Side-chain changes in a minibinder against an MqsR family toxin

The target is a type II toxin-antitoxin system MqsR family toxin from Gammaproteobacteria.

Target sequence: MGFKDVKSQVITCLENGSYDHEIREKIDVKNLFQCGQLNDDEVIELIRQTRGNEYEYSPHHQAPTIDVHVLKPFKNGKRWYIKFYFIEPDAMFISVHESGV

Starting binder sequence: SLTKEEERRYIELRKQAYRLAWAADPNIMVEVRRELNRLLTSGDEEGFRKFFEENLPPSAKELMDELIDLMKKAHQ

Folding the sequences together gives this model.
């Protein structure tokens, strides 16, 4: 699955409400979407602004057949970090936060 | 098939089921979520009921029943 398809699919999931968040045992402040500091539309805007050189992926630590997608858009003078994966039909968000770079 | 409102309800109830199963071990959730989604998508009522009862608490029976009703309607 290429970056354009990843972007399109996660936006569709967000628009349909077909998404959720990983239960965290460590750092809840790393998912500003889960805690309500960002809404769906704001997350969609961040994803839309993400360029191809700001995208990477890696195997999920505990389910290695699943790719974890990382988007690092720049908005309002800040770098963002957005991390999620797909479990049909949903997108599962791990991280949504500002980062230094 | 489901109306737009029934589809939103179905999505929300599905997520409630995942969250209940998730409380025990977040890392097992990927596998449980995949299986619940597979059973719902295939319309396998007996398989879904059995898997749901094995993995979610008995207090979620009403959630299971409503999900089954919506699943059956979605496959008509």
């Amino acid at each position: 699955m290429g970056f354009k398809d990843v972007k399109s699919q996660v936006i569709t999931c967000l628009e349909n409400g077909s998404y959720d968040h990983e239960i965290r045992e460590k750092i809840d402040v790393k998912n500003l979407f889960q805690c309500g500091q960002l809404n769906d539309d704001e997350v969609i805007e961040l994803i839309r602004q993400t360029r191809g050189n700001e995208y990477e992926y890696s195997p999920h630590h505990q389910a290695p057949t699943i790719d974890v997608h990382v988007l690092k858009p720049f908005k309002n003078g800040k770098r963002w970090y957005i991390k999620f994966y797909f479990i049909e039909p949903d997108a599962m968000f791990i991280s949504v936060h500002e980062s230094g770079v | 098939s489901l109306t737009k409102e029934e589809e939103r309800r179905y999505i929300e109830l599905r997520k409630q089921a995942y969250r209940l199963a998730w409380a025990a071990d977040p890392n097992i959730m990927v596998e449980v979520r995949r299986e619940l989604n597979r059973l719902l998508t295939s319309g396998d009522e007996e398989g879904f009921r059995k898997f749901f009862e094995e993995n979610l608490p008995p207090s979620a029976k009403e959630l299971m029943d409503e999900l089954i009703d919506l699943m059956k309607k979605a496959h008509q």

All structures and binding effects described here come from computation, not measurement.

1. The first mutant puts glutamate in place of Ile11 and threonine in place of Lys15, in the binder's first helix. Ile11 grazes target Asn16, Gly17 and Ser18, while Lys15 hydrogen-bonds to the target backbone at Gly17 and Tyr19 and rests against Asp20. Predicted affinity falls sharply, and no reliable bound structure emerges. Threonine is probably too short to reach those backbone groups, though the glutamate may share the blame.

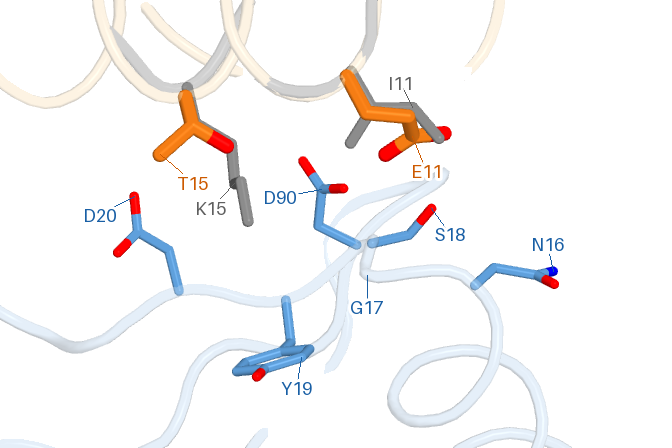
Thr15 and Glu11 overlaid on the earlier pose near target Gly17, Tyr19 and Asp20, with old side chains gray, new ones orange and target residues blue. Only one of the repeated predictions is pictured each time, with dashes for its possible hydrogen bonds; a bond that most other predictions lack is treated as absent in the text.

2. Proline goes in place of Val30, which sits early in the binder's second helix against target Ala63, Ile66 and Ile87. The calculation strongly disfavors it, and the binder cannot be placed with confidence. Proline lacks a backbone NH and restricts the chain's geometry, so it may disturb both the helix and valine's nonpolar fit.

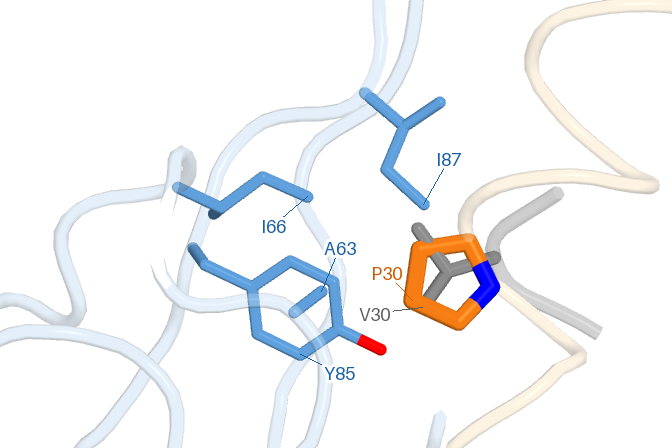
Proline in place of Val30, overlaid on the earlier pose beside target Ala63, Ile66 and Ile87.

3. This mutant has glutamate in place of Arg19 and serine in place of Asn37. Arg19 forms a salt bridge with target Asp20, while Asn37 hydrogen-bonds to the backbone of target Glu88 and touches Pro89. The result is a large fall in predicted affinity, with no dependable binding mode. Glutamate could repel Asp20, and serine could fall short of the backbone, but the effects cannot be separated.

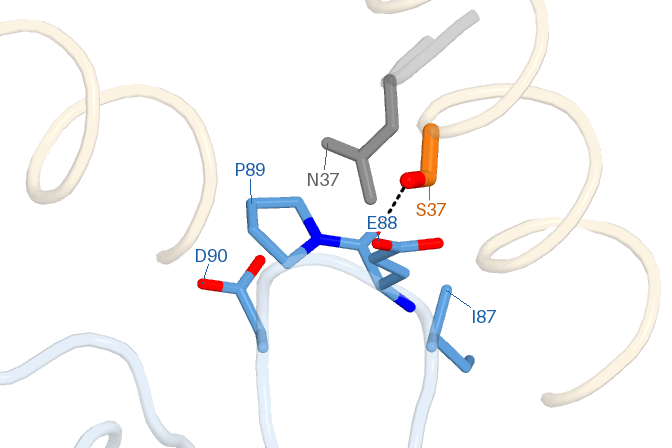
Serine in place of Asn37, with target Ile87, Glu88, Pro89 and Asp90.

4. Asparagine in place of Ile11 comes with leucine in place of Arg34. Ile11 lightly brushes the target around Gly17, and Arg34, in the second helix, lies against target Ile66. The pair is disfavored, so the starting sequence remains the best design so far. The modelled complex is too uncertain for its contacts to explain why.

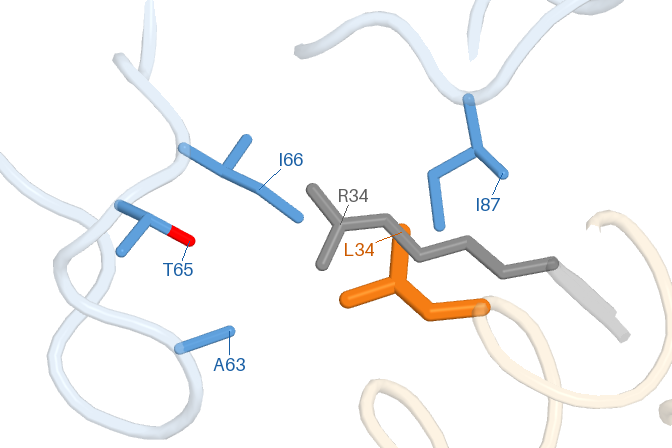
Leucine in place of Arg34, near target Thr65, Ile66 and Ile87.

5. Next come arginine in place of Thr41, in the second helix, and histidine in place of Asn55, in the third. Neither old residue touches the target consistently. Predicted affinity rises, and both changes are carried forward. Arg41 lies along target Glu88 and hydrogen-bonds to its backbone, while His55 makes no lasting contact. Binder Tyr18 also gains target Met92, and binder Trp22 leaves target Glu22. Arginine's reach toward an acidic loop is a plausible explanation, although neither change is tested alone.

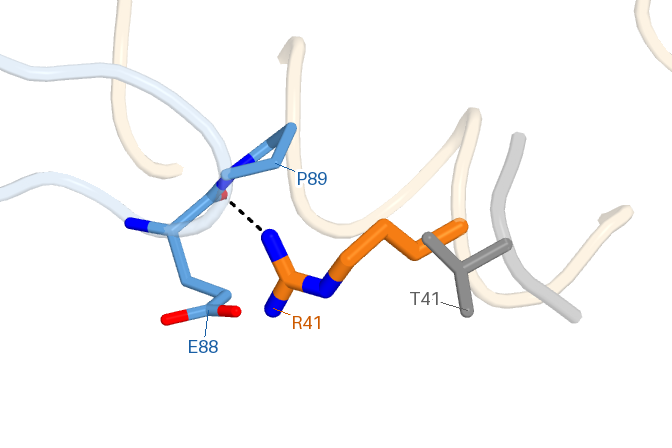
Arginine in place of Thr41, beside target Glu88 and Pro89.

6. The binder receives valine in place of Arg14 and tyrosine in place of Lys15. Arg14 pairs with target Asp90, and Lys15 meets target Asp20 and the backbone of Gly17 and Tyr19. This mutant is heavily disfavored and yields no trustworthy complex. Removing positive charges from beside the target's aspartates probably costs electrostatic attraction as well as hydrogen bonds.

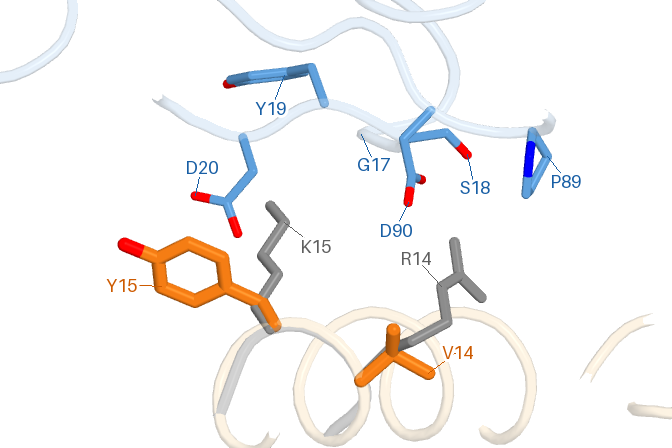
Tyr15 and Val14 overlaid on the earlier pose, near target Gly17, Tyr19, Asp20 and Asp90.

7. Here the only change is glutamine in place of Arg34, which at this stage hydrogen-bonds to target Thr65 and leans on Ile66. The calculation favors it, making this the best design so far. Gln34 sits against target Ile66 and Ile87. Binder Met29 picks up target Gln62, while binder Tyr18 loses target Met92. A shorter, neutral side chain that remains polar may suit this partly hydrophobic surface better than a charged one.

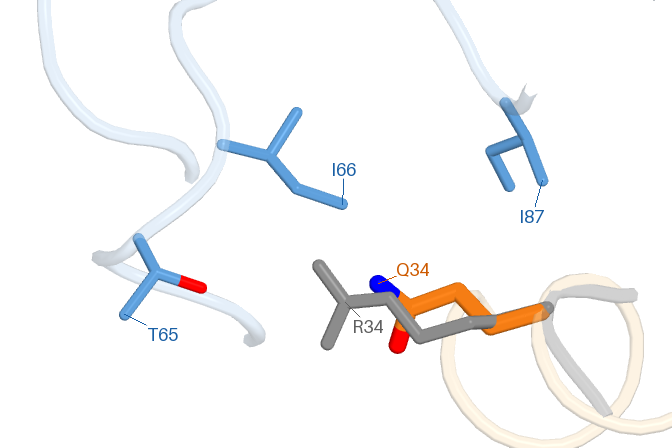
Glutamine in place of Arg34, with target Thr65, Ile66 and Ile87.

8. Tyrosine is tried in place of Val30, now nestled among target His60, Ala63, Tyr85 and Ile87. Predicted affinity drops steeply. Tyr30 does make hydrogen bonds to target Glu22, His60 and Gln62, but it gives up Ile87. Elsewhere, binder Ile11 and Trp22 lose target Gly17 and Arg24, respectively, and binder Met29 moves from target Gln62 to Glu22. The ring seems too bulky for the site, gaining local bonds at the expense of the wider fit.

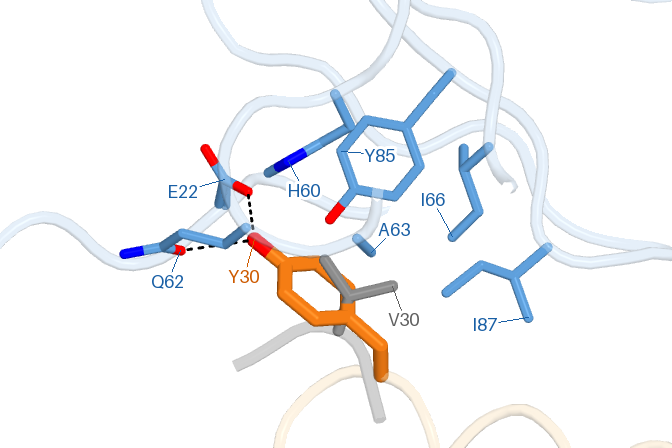
Tyrosine in place of Val30, among target Glu22, His60, Gln62 and Tyr85.

9. In the first helix, glutamate goes in place of Tyr18 and asparagine in place of Arg19. Tyr18 only skims target Asp20 and Met92, while Arg19 is salt-bridged to that aspartate. The calculation strongly disfavors the pair and finds no convincing bound arrangement. Making this face more negative probably works against it so close to Asp20.

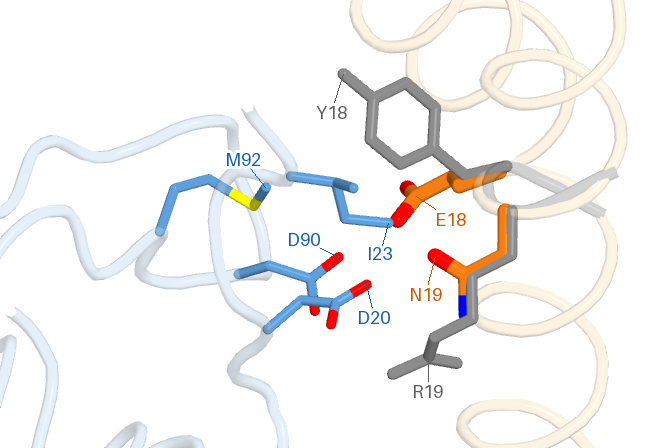
Glu18 and Asn19 overlaid on the earlier pose, near target Asp20, Asp90 and Met92.

10. This mutant carries histidine in place of Ile11 and lysine in place of Arg19. Ile11 rests on target Gly17 and Ser18, and Arg19 still pairs with target Asp20. Predicted affinity falls by a wide margin. His11 keeps Gly17 and hydrogen-bonds to Ser18, but Lys19 loses the salt bridge and merely grazes target Ile23. Binder Trp22, Met29 and Asn37 also lose their respective packing against target Arg24, Gln62 and Ile87. Either change may have shifted how the binder sits.

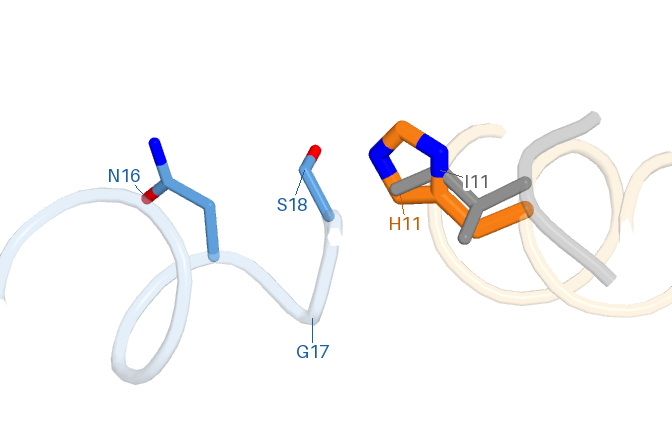
Histidine in place of Ile11, beside target Asn16, Gly17 and Ser18.

11. Phenylalanine in place of Tyr10 is combined with leucine in place of Glu31. Tyr10, in the first helix, has no regular target partner, and Glu31, in the second, hardly reaches target Gln62 and Ala63. Predicted affinity rises greatly, and both changes join the best design so far. Leu31 settles against Gln62 and Ala63, while Phe10 stays off the interface. Binder Tyr18 now lies against target Ile87 and Asp90, hydrogen-bonding to the latter, although some contacts lapse, including binder Arg19's salt bridge. Trading a carboxylate for a nonpolar group may let the helix seat better, but Phe10 could contribute indirectly.

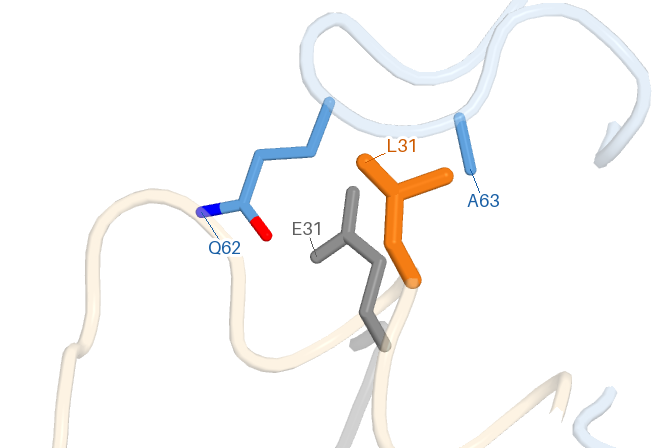
Leucine in place of Glu31, with target Gln62 and Ala63.

12. Aspartate goes in place of Asn27, a binder loop residue whose backbone hydrogen-bonds to target Gln62. Predicted affinity is essentially unchanged, and the change is not kept. Asp27 makes the same bond, and binder Arg19 regains its salt bridge to target Asp20. A similarly sized side chain is probably tolerated because the contact runs through the main chain.

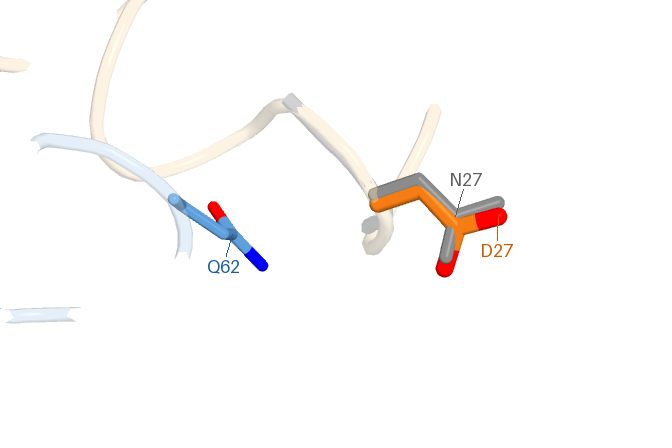
Aspartate in place of Asn27, beside target Gln62.

13. The second helix takes alanine in place of Gln34 and lysine in place of Arg41. Gln34 currently hydrogen-bonds to target Thr65 and touches Ile66, while Arg41 bonds to the backbone of target Glu88. The combination is strongly disfavored. Ala34 touches only target Ile87, and Lys41 swaps the backbone bond for a salt bridge with Glu88. Binder Tyr18 loses target Ile87 and Asp90 and gains Ile23. The new charge pairing apparently cannot repay the lost bonds and packing, though either change could dominate.

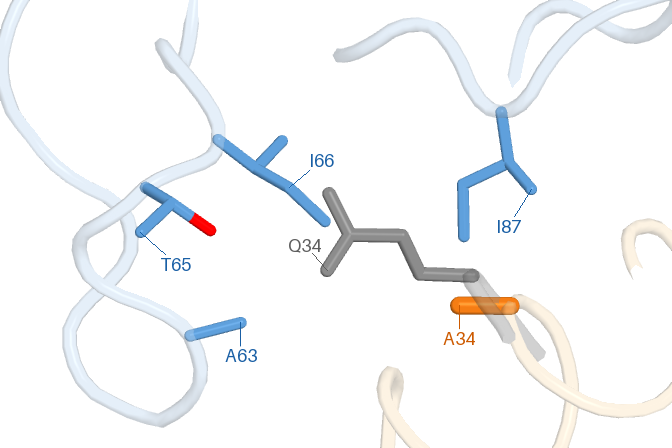
Alanine in place of Gln34, near target Thr65, Ile66 and Ile87.

14. Arginine is put in place of Lys15, which hydrogen-bonds to the backbone of target Tyr19 and lies against Asp20. Although the charge is conserved, predicted affinity falls a long way. Arg15 turns to target Asp90, which binder Arg33 now also engages. Binder Ile11 comes off target Gly17 and Ser18, and binder Arg14 off target Pro89. Lysine's value therefore seems to lie in its exact fit to the target backbone, beyond its charge.

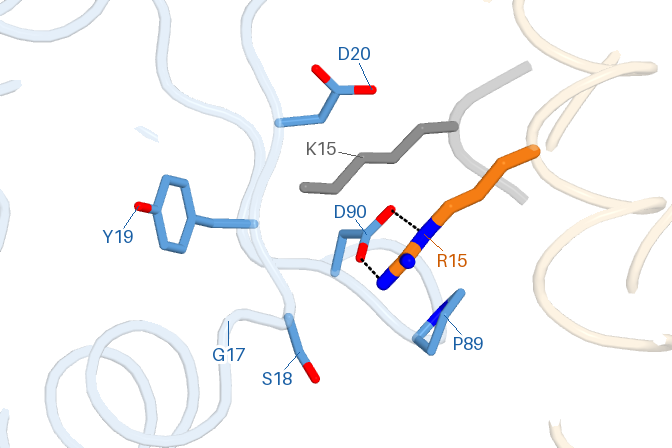
Arginine in place of Lys15, with target Tyr19, Asp20 and Asp90.

15. This mutant has methionine in place of Asn27 and isoleucine in place of Met29. Both old residues hydrogen-bond through their backbones to target Gln62, and Met29 also touches target Glu22. The calculation disfavors it heavily. The backbone bonds survive, but Ile29 misses Glu22, and binder Tyr18 loses target Ile87. A branched side chain may fit poorly where the second helix begins, though these modest contact differences do not fully explain the result.

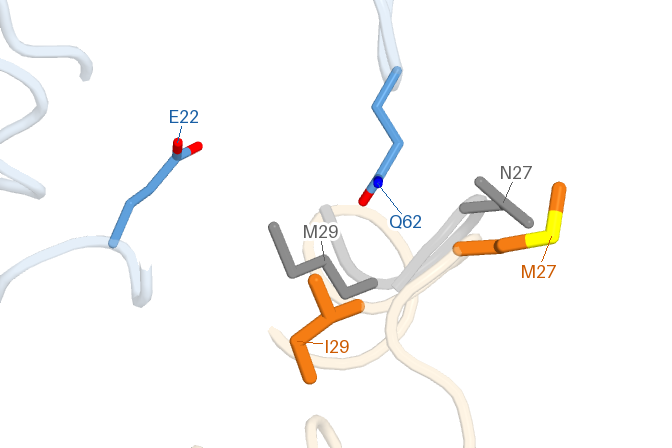
Isoleucine in place of Met29 and methionine in place of Asn27, near target Glu22 and Gln62.

16. Glutamate in place of Tyr18 is paired with methionine in place of Gln34. Tyr18 covers target Ile87, Asp90 and Met92 and hydrogen-bonds to the aspartate, while Gln34 meets target Thr65 and Ile66. A large fall in predicted affinity follows, leaving the binder's placement unresolved. Glutamate removes the ring and may repel Asp90, and methionine cannot reproduce glutamine's hydrogen bonding, so both are suspects.

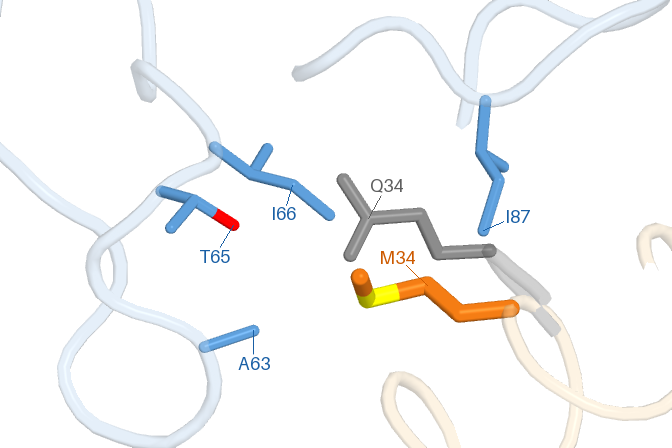
Methionine in place of Gln34, beside target Thr65, Ile66 and Ile87.

17. Proline is tried again in place of Val30, which now touches target His60, Gln62 and Tyr85 and bonds to Gln62 through its own backbone. Predicted affinity falls sharply. Pro30 retains only His60. Despite some gains around target Asp20, binder Ile11 loses target Gly17, and binder Tyr18 loses target Ile87 and its hydrogen bond to Asp90. As in mutant 2, proline's missing NH and rigid ring are the likely cause.

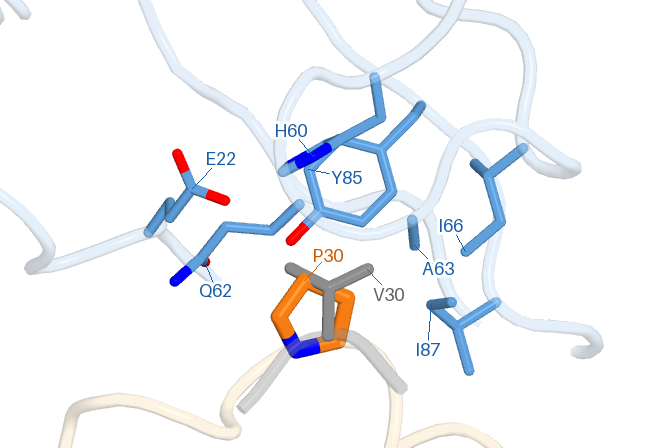
Proline in place of Val30, among target His60, Gln62 and Tyr85.

The best design overall is mutant 11, with a predicted affinity far above that of the start. It carries Phe10, Leu31, Gln34, Arg41 and His55.

Its sequence: SLTKEEERRFIELRKQAYRLAWAADPNIMVLVRQELNRLLRSGDEEGFRKFFEEHLPPSAKELMDELIDLMKKAHQ

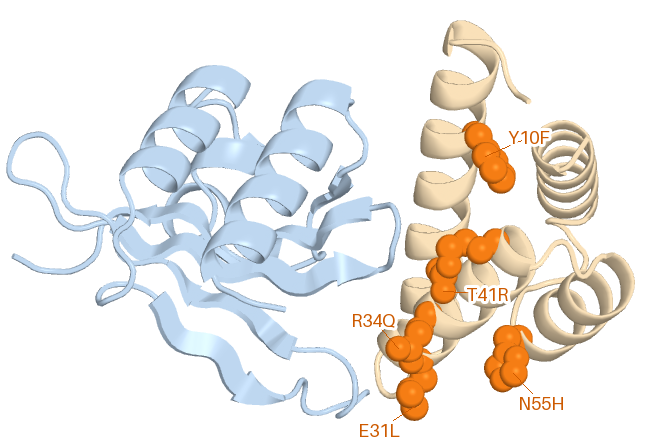
The whole final complex, with the target pale blue, the binder pale orange and side chains that differ from the start as orange spheres.

Along the binder's first helix, the predictions favor a positive, partly aromatic face. Lysine at 15 bonds to the backbone of target Tyr19, and even arginine is a poor substitute. Binder Arg14 pairs with target Asp90, and binder Tyr18 offers that aspartate a hydrogen bond while covering target Ile87 and Met92. Binder Ile11 adds packing at target Gly17 and Ser18, and binder Trp22 at target Ile23. Every mutant with glutamate at 11, 18 or 19 is strongly disfavored, though always alongside another change.

In the loop and second helix, the predictions favor a backbone able to hydrogen-bond to target Gln62, with compact, nonpolar valine at 30 against target His60 and Tyr85. Binder Arg33 pairs with target Glu22, and neutral glutamine is preferred to arginine at 34, beside target Thr65 and Ile66. With support only from paired changes, they also favor nonpolar leucine at 31, and asparagine at 37 and arginine at 41 to reach the target backbone around Glu88.

The calculations argue against proline or a bulky ring at 30, and against trading bonds to the target backbone for new salt bridges. An extra contact is no guarantee of higher predicted affinity when the rest of the interface shifts to make room for it.